# A nanobody against a winged helix-turn-helix protein, mutant by mutant

Our target was a winged helix-turn-helix domain-containing protein from Enterococcus hulanensis.

The target sequence: PVHPKKNLTISSLPLSASEERLLTILYQHQTVVTSREDLCREMWRKPKTHSTMSQLSTLVSKLKRKLEEVGLNGEIIETSWGQGYRLSEQAYEQLYMEEH

The starting nanobody, numbered sequentially along the chain rather than by an antibody scheme: QVQLQESGGGLVQAGGSLRLSCAASGSISGNAPITWYRQAPGKQREWVATMRSPTSIVYASSVEGRFTLSRDNAKNTVYLQMNSLKPEDTAVYYCNLFTRRSPYWGQGTQVTVSS

Folding the sequences together gives this model.
């Protein structure tokens, strides 16, 4: 059994706009690790600040919790020492992004 | 099936410039994100820059101010202009066209920046 059992459409998840944006960025990177600084740049298109780093950490925590509620436990993987984030391969295979 | 072909890599001295091209063999949607990544030997592939639309372009902190994405829709080609190159920019550069069904990766083009 190597094909996805169920697709979870990103746009249908109960996410805030910022949470959906973060998940979309991680999904577009597939499973490539993206540093915290670079995620801030993609999220807000601004240089990293202490405020944006704190906002990112909070947003990742909220996103993780909501993904767990829909059955994707452990599906966002922090790198060692919190230096960056990626989706697990399992999450990437179970998620689906609609083309608009 | 769309295939991507990177070109424009080469050997250049620090401070120099190169322009990479990412050409698609078929029609691509103007709304599909086009992303450049790079991978140095022994390191993980890292994000360089993304064009989400002609007006929505974002760069990694390591390249902002030095690299510029542009697009020629008539040629189905995205360019990465790399200026003020540094030895740490040495890597194989990949472009990626993301679609919801099957992301497309190019084969990569080697950039080597000598001191």
């Amino acid at each position: 059994p190597v094909h996805p059992k169920k697709n979870l459409t990103i746009s249908s998840l109960p996410l805030s706009a910022s949470e959906e944006r973060l998940l979309t960025i991680l999904y577009q990177h597939q499973t490539v690790v993206t540093s915290r600084e670079d995620l801030c740049r993609e999220m807000w298109r601004k240089p990293k600040t202490h405020s944006t780093m704190s906002q990112l950490s909070t947003l990742v925590s909220k996103l993780k919790r909501k993904l767990e509620e829909v059955g994707l436990n452990g599906e966002i993987i922090e790198t060692s020492w919190g230096q960056g984030y990626r989706l697990s391969e399992q999450a990437y295979e179970q998620l689906y992004m609609e083309e608009h | 099936q769309v295939q991507l072909q990177e070109s424009g890599g080469g050997l250049v001295q620090a401070g120099g410039s190169l322009r990479l091209s990412c050409a698609a063999s078929g029609s691509i949607s103007g709304n599909a994100p086009i992303t450049w990544y790079r991978q140095a030997p022994g390191k993980q592939r890292e994000w360089v820059a993304t064009m989400r639309s002609p007006t929505s372009i974002v760069y990694a902190s390591s390249v902002e101010g030095r690299f510029t994405l542009s697009r020629d829709n008539a040629k189905n080609t995205v360019y990465l202009q790399m200026n003020s190159l540094k030895p740490e920019d040495t890597a194989v550069y990949y472009c990626n066209l993301f679609t919801r069904r099957s992301p497309y990766w190019g084969q990569g083009t080697q950039v080597t920046v000598s001191s």

All the structures and binding outcomes here came from computational predictions, and none was measured in an experiment.

## CDR2 and the neighbouring loops

We began in CDR2 with p.Val58Leu, where the binder's valine rested against Arg41 and Glu42 on a target helix. Computed binding went down. Leucine still touched Glu42 but lost Arg41, so the longer side chain seemed to fit less neatly in this setting. We kept the starting design.

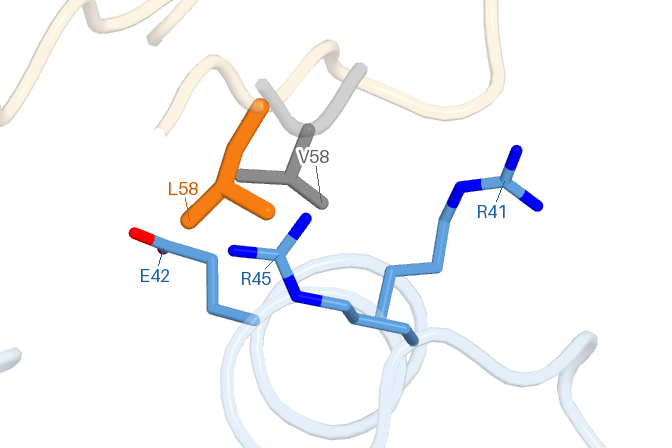
The p.Val58Leu site with target Arg41, Glu42 and Arg45, showing the old side chain in gray, the new one in orange and the target's residues in blue. In every panel, a dashed line is a polar contact in that particular model; the text follows the consensus of the predictions, so the two can differ.

Over in CDR3, p.Pro103Asn replaced a proline that lay against target Gln30. This mutant was predicted to bind about as well as the start and was not kept. Asparagine hydrogen-bonded to Gln30, while binder Phe98 traded target Met97 for Tyr92. These exchanges may simply have balanced out.

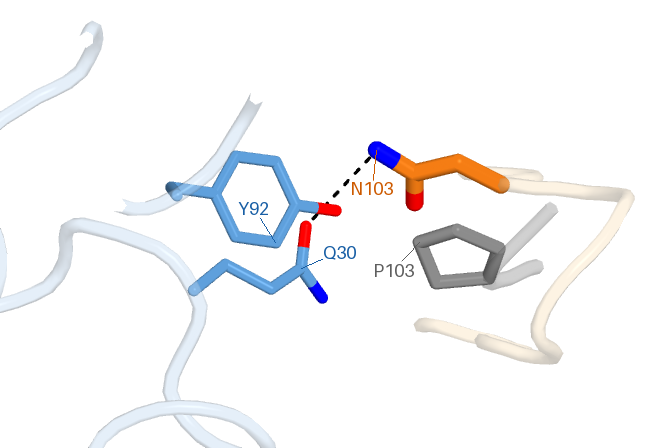
The p.Pro103Asn mutation beside target Gln30 and Tyr92.

In CDR1, p.Pro33Leu changed another proline, one that only grazed target Gln28. Computed binding held steady, and the proline stayed. Leucine did settle against Gln28, and binder Phe98 picked up target Tyr92, but the added contact apparently counted for little.

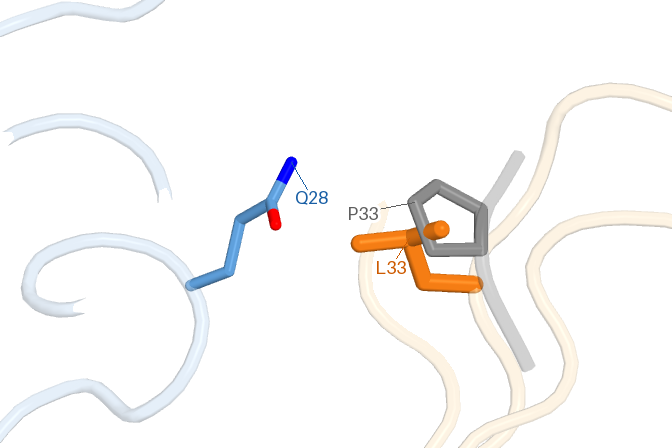
The p.Pro33Leu mutation beside target Gln28.

With p.Val58Lys, a positive charge took the place of the valine lying against target Arg41 and Glu42. This was a far poorer predicted binder, and it was dropped. Its placement on the target was too uncertain for us to read any contacts. Plausibly, a long cationic side chain was unwelcome near target Arg41 and Arg45.

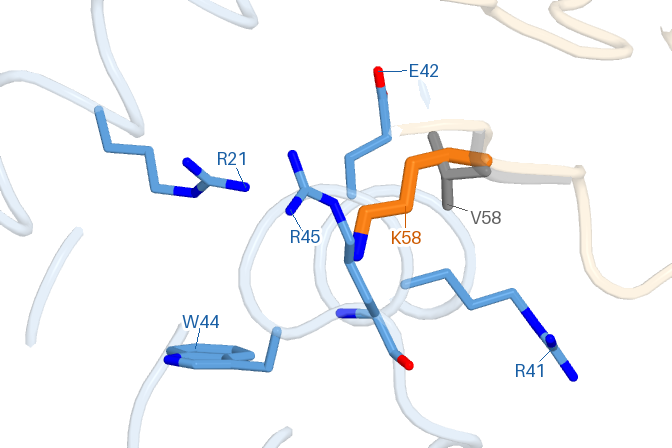
The p.Val58Lys mutant laid onto the earlier design's pose, with target Arg21, Arg41, Glu42, Trp44 and Arg45.

Next came p.Arg100Asn in CDR3. The arginine hydrogen-bonded to target Tyr96 and leaned on both Tyr96 and Glu99. Predicted binding was essentially unchanged, so we stayed with the start. Asparagine retained only a glancing touch on Glu99, which suggested that the arginine's contacts were worth less than they looked.

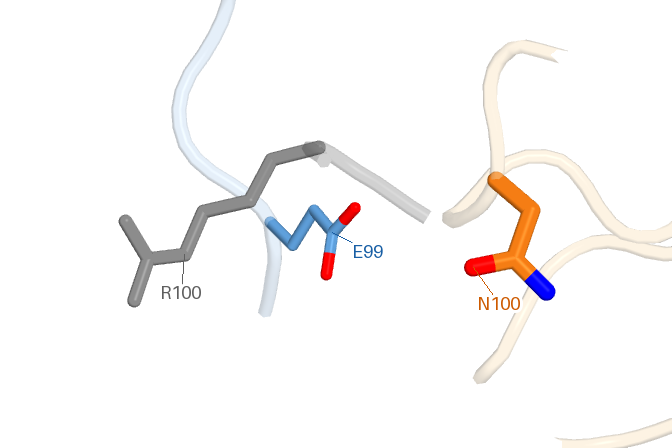
The p.Arg100Asn site with target Glu99, the old binder laid onto the new pose.

Back in CDR2, p.Val58Gln put a neutral, polar side chain where valine met target Arg41 and Glu42. The mutant was predicted to bind worse and was set aside. Glutamine hydrogen-bonded to the backbone of both residues and stayed against Glu42, but the packing with Arg41 went, as did the hydrogen bond from binder Ser56 to target Arg45. The new bonds probably did not repay that disturbance.

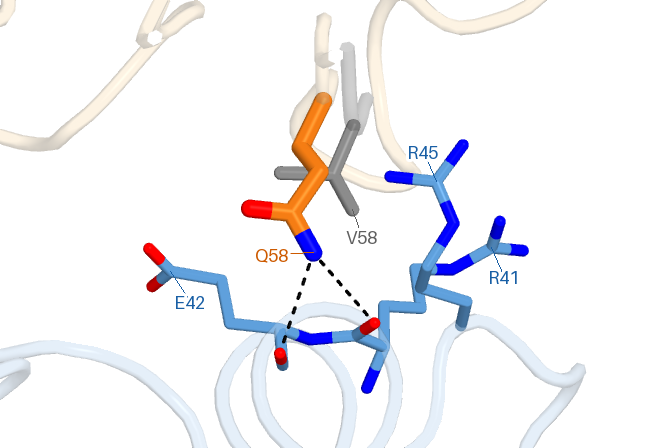
The p.Val58Gln mutation among target Arg41, Glu42 and Arg45.

What about a negative charge? In p.Val58Asp, aspartate replaced the same valine against target Arg41 and Glu42. Computed binding stayed about level, and valine remained. Aspartate formed a salt bridge with target Arg45 but also pressed close to the negatively charged Glu42, so attraction and repulsion may have cancelled.

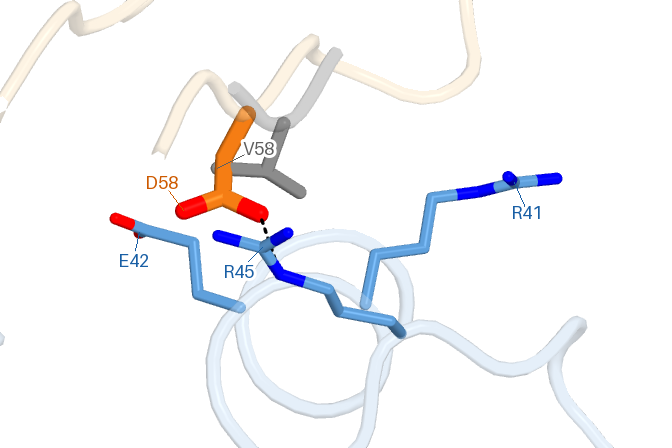
The p.Val58Asp mutation among target Arg41, Glu42 and Arg45.

At the base of CDR3, p.Asn96Ser shortened an asparagine that only brushed target Gln30. The result was a poorer predicted binder, leaving the start as the best design so far. Serine brushed Gln30 much as asparagine had, so the contacts did not explain the drop.

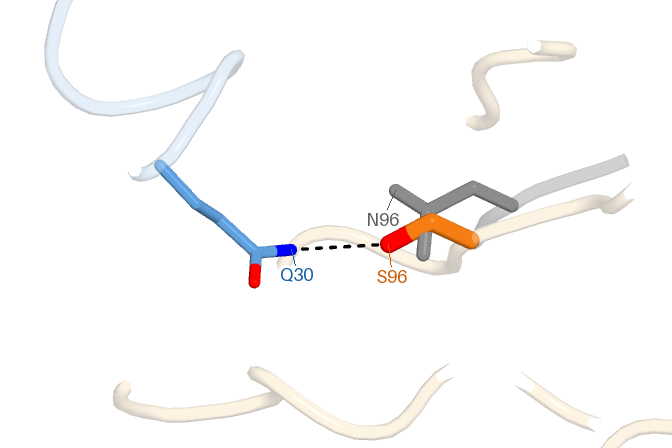
The p.Asn96Ser mutation beside target Gln30.

## CDR2 and CDR1

Now to p.Ser56Asp in CDR2, where the serine hydrogen-bonded to Arg45 in a target loop. Computed binding went up, and this became the best design so far. Aspartate engaged the same arginine through a salt bridge. The likely reason was that a carboxylate complemented the positive guanidinium group better than a neutral hydroxyl did, while adding little length. We carried Asp56 forward.

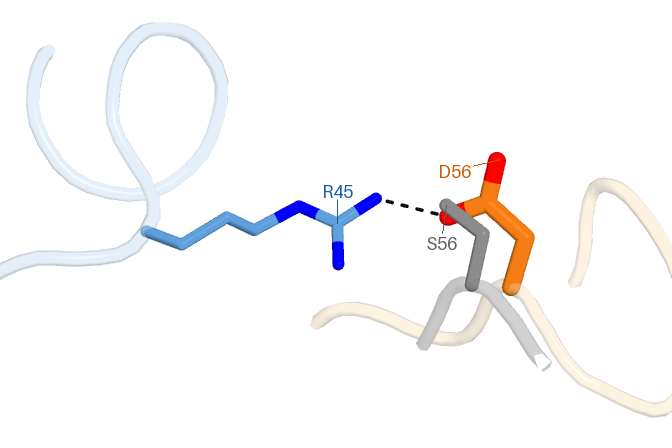
The p.Ser56Asp mutation beside target Arg45.

On that background, p.Arg52Phe replaced a CDR2 arginine that made a salt bridge with target Glu42 and a hydrogen bond with Gln28. The mutant was predicted to bind worse, so the arginine stayed. Phenylalanine hardly reached either partner. Binder Pro33 gained contact with Gln28, but binder Ser61 lost a hydrogen bond to target Asp38. An uncharged ring presumably could not replace the arginine's polar pairing.

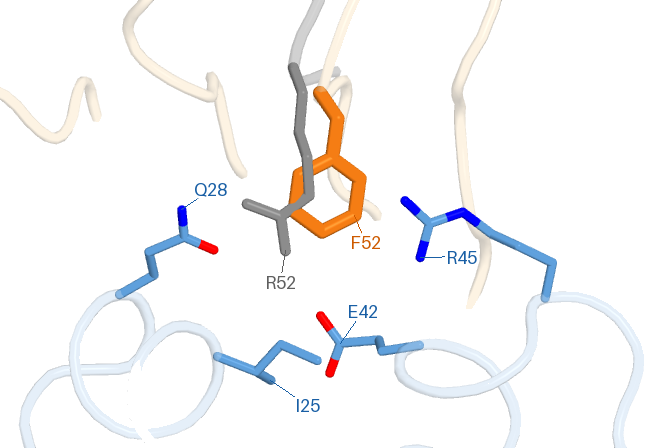
The p.Arg52Phe mutation with target Ile25, Gln28, Glu42 and Arg45.

In CDR1, p.Asn31Thr altered a residue in faint contact with His100, the target's C-terminal residue. Predicted binding scarcely moved, and the mutation was left behind. Threonine did hydrogen-bond to the His100 backbone, but chain ends are often mobile, and a bond to this one may have offered little.

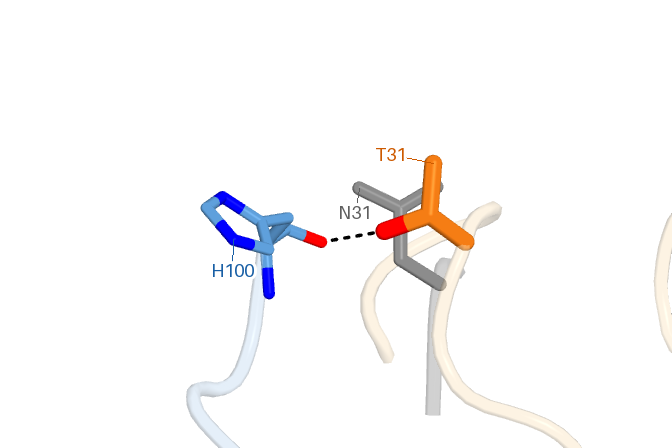
The p.Asn31Thr mutation beside target His100.

## CDR3 and the target's tyrosines

Turning to CDR3, p.Arg101Asn exchanged an arginine that lay against target Tyr96 for a short, neutral amide. This was a better predicted binder, and Asn101 joined Asp56 in the best design so far. Asparagine nestled against target Tyr27, Tyr96 and Met97, with hydrogen bonds to Tyr27 and the Met97 backbone. Binder Phe98 also gained contact with target Gln30 and Tyr92. The compact amide probably reached polar partners that arginine had missed and helped the loop sit more snugly.

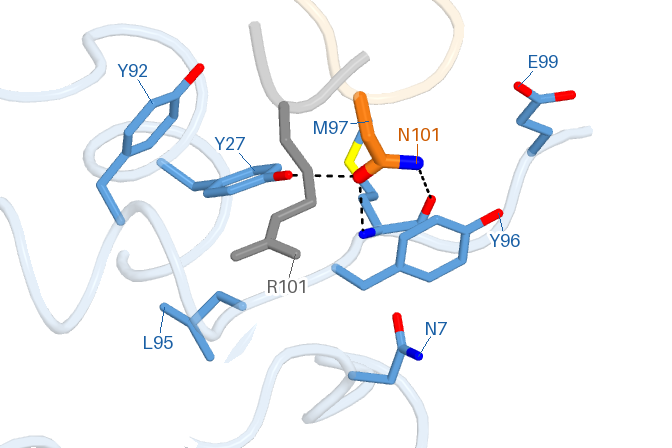
The p.Arg101Asn mutation with target residues including Tyr27, Tyr92, Tyr96 and Met97.

Then p.Asn101Leu swapped that asparagine, with its hold on target Tyr27, Tyr96 and Met97, for a hydrophobic residue of similar size. Computed binding went down, and we kept Asn101. Leucine found no consistent partner, and binder Phe98 lost target Tyr92, although binder Arg100 gained contact with Tyr96. Shape alone was apparently insufficient without the amide's hydrogen bonds.

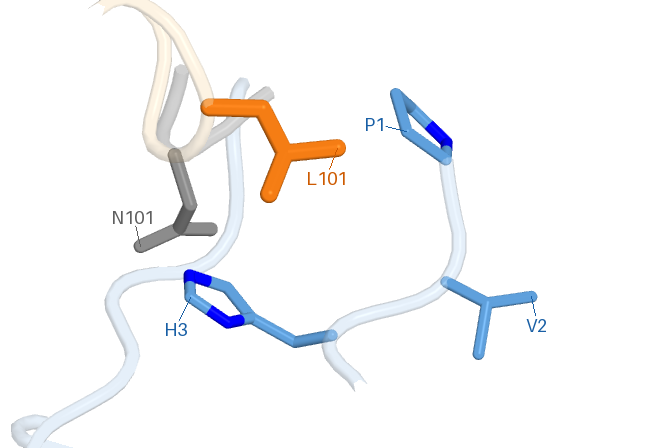
The p.Asn101Leu site with target Pro1, Val2 and His3, the old binder laid onto the new pose.

The mutation p.Pro103Asn then returned, now alongside Asp56 and Asn101, with the proline still resting on target Gln30. This time the mutant was predicted to bind worse, and the proline was retained. Asparagine merely skimmed target Gln30 and Tyr92. Binder Phe98 lost its packing against both, and binder Asn101 lost its packing against target Tyr27. Proline's rigidity may have mattered more once the loop had those contacts to maintain, which would explain why the same mutation had been neutral before.

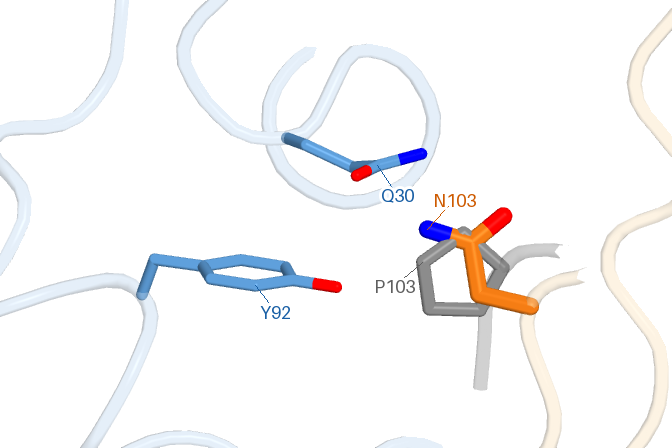
The p.Pro103Asn mutation with target Gln30 and Tyr92.

## Around target Arg41 and Tyr27

In CDR2, p.Tyr59Asp replaced a tyrosine that made only passing contact with target Arg41. Up went computed binding, and the best design so far now carried Asp56, Asp59 and Asn101. The new aspartate formed both a salt bridge and a backbone hydrogen bond with Arg41. Binder Ser61 gave up its contact with that arginine, while binder Asn96 gained a hydrogen bond to target Gln30. As at position 56, pairing an acid with a target arginine was the likely benefit.

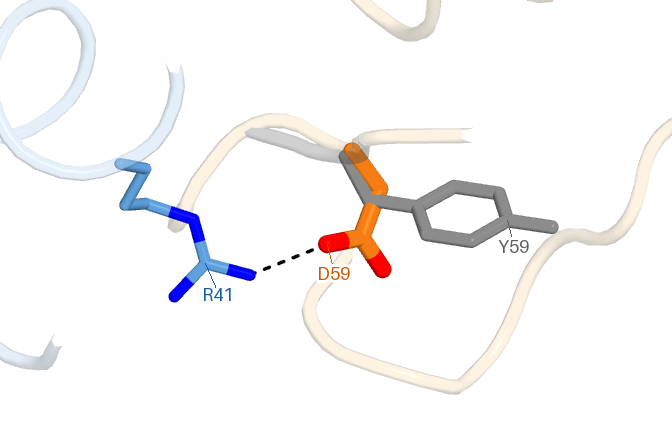
The p.Tyr59Asp mutation beside target Arg41.

Next door, p.Val58Leu came around again, the valine now touching target Arg45 as well as Arg41 and Glu42. Predicted binding was about the same, and valine stayed. Leucine kept Glu42 and Arg45 but once more let go of Arg41. Perhaps that cost less now that binder Asp59 was holding the arginine.

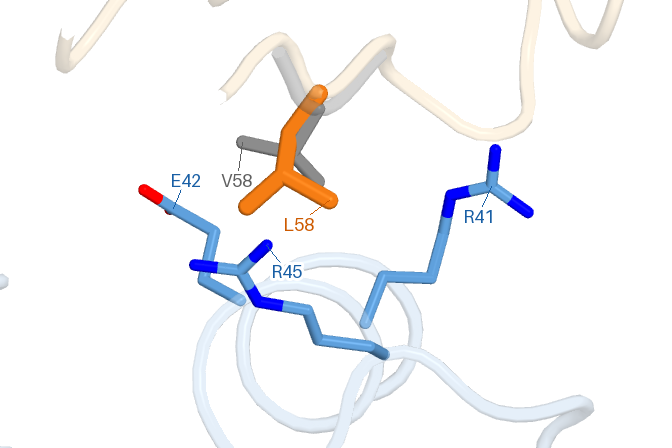
The p.Val58Leu mutation among target Arg41, Glu42 and Arg45.

In CDR3, p.Asn101Ser put a smaller polar residue in place of the asparagine that joined target Tyr27, Tyr96 and Met97. It gave a poorer predicted binder and was discarded. Serine made only a backbone hydrogen bond with target Tyr92. Binder Asn96 lost its bond to target Gln30, and binder Phe98 came away from Tyr92. The hydroxyl probably lacked the reach to serve the amide's partners.

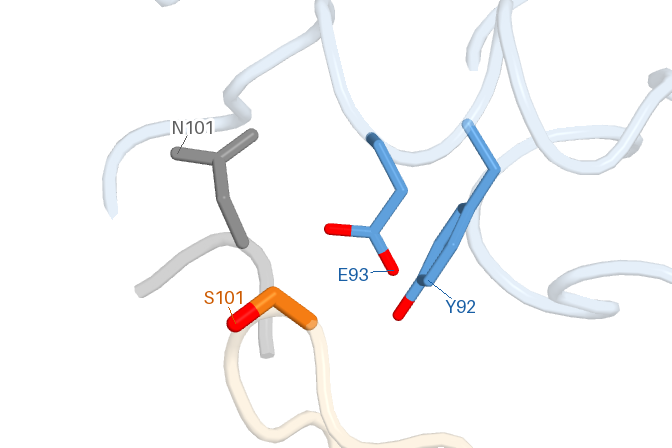
The p.Asn101Ser site with target Tyr92 and Glu93, the old binder laid onto the new pose.

With p.Asn101Thr, a branched side chain bearing a hydroxyl replaced the same asparagine against target Tyr27, Tyr96 and Met97. Computed binding fell, so Asn101 remained. Threonine just grazed Tyr96, and binder Phe98 again lost target Tyr92. Taken with leucine and serine, this suggested that the site needed both the geometry and the hydrogen bonding of asparagine.

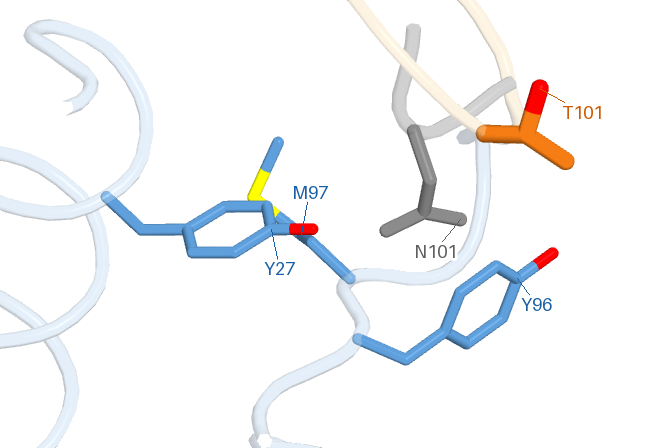
The p.Asn101Thr mutation with target Tyr27, Tyr96 and Met97.

In CDR2, p.Val58Phe brought an aromatic ring to where valine sat among target Arg41, Glu42 and Arg45. This mutant was predicted to bind far worse and was not kept. Phenylalanine touched Glu42 but neither arginine. The rigid ring was most likely too bulky to settle among them.

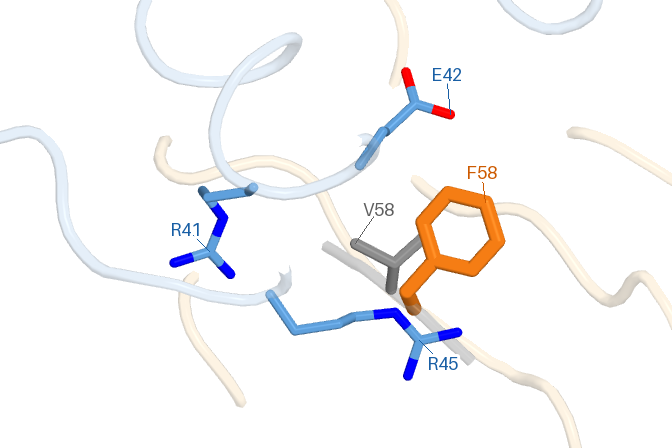
The p.Val58Phe mutation among target Arg41, Glu42 and Arg45.

## The interface as a whole

So where did we arrive? The best design overall combined p.Ser56Asp, p.Tyr59Asp and p.Arg101Asn. It was predicted to bind far better than the start, and its interface was modelled with confidence.

Its sequence: QVQLQESGGGLVQAGGSLRLSCAASGSISGNAPITWYRQAPGKQREWVATMRSPTDIVDASSVEGRFTLSRDNAKNTVYLQMNSLKPEDTAVYYCNLFTRNSPYWGQGTQVTVSS

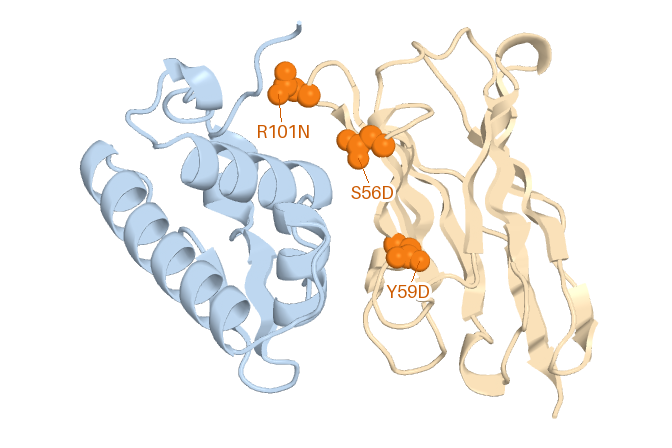
The whole final complex, with the target in pale blue, the binder in pale orange and the side chains that differ from the start as orange spheres.

In CDR2, the predictions favored matching each target charge individually: Asp56 for target Arg45, Asp59 for target Arg41, and Arg52 for target Glu42, where phenylalanine was a poorer substitute. Binder position 58 sat among all three charges and was best kept compact. Valine served, aspartate brought no gain, and leucine was tolerated only in the later background. Glutamine lowered computed binding there, and lysine and phenylalanine lowered it sharply.

In CDR3, they favored asparagine at 101, hydrogen-bonded to target Tyr27 and the Met97 backbone, over arginine, leucine, serine or threonine. With Asn101 in place, they also favored keeping Pro103 against target Gln30, and Asn96 had earlier been preferred to serine. The single substitutions tried at binder positions 31, 33 and 100 made little difference.

The rest of the modelled interface was never mutated, so its preferences remained untested. Binder Phe98 lay against target Tyr27, Gln28, Gln30 and Tyr92. From the framework, Tyr37 met target His29 and Val32, Trp47 met His29, Asp38 and Glu42, Ser61 met Glu37 and Asp38, and Trp105 bonded to Gln30. Around that largely aromatic base, the predictions favored short acids facing the target's arginines and a well-placed amide by its tyrosines, with neither great bulk nor positive charge at binder position 58.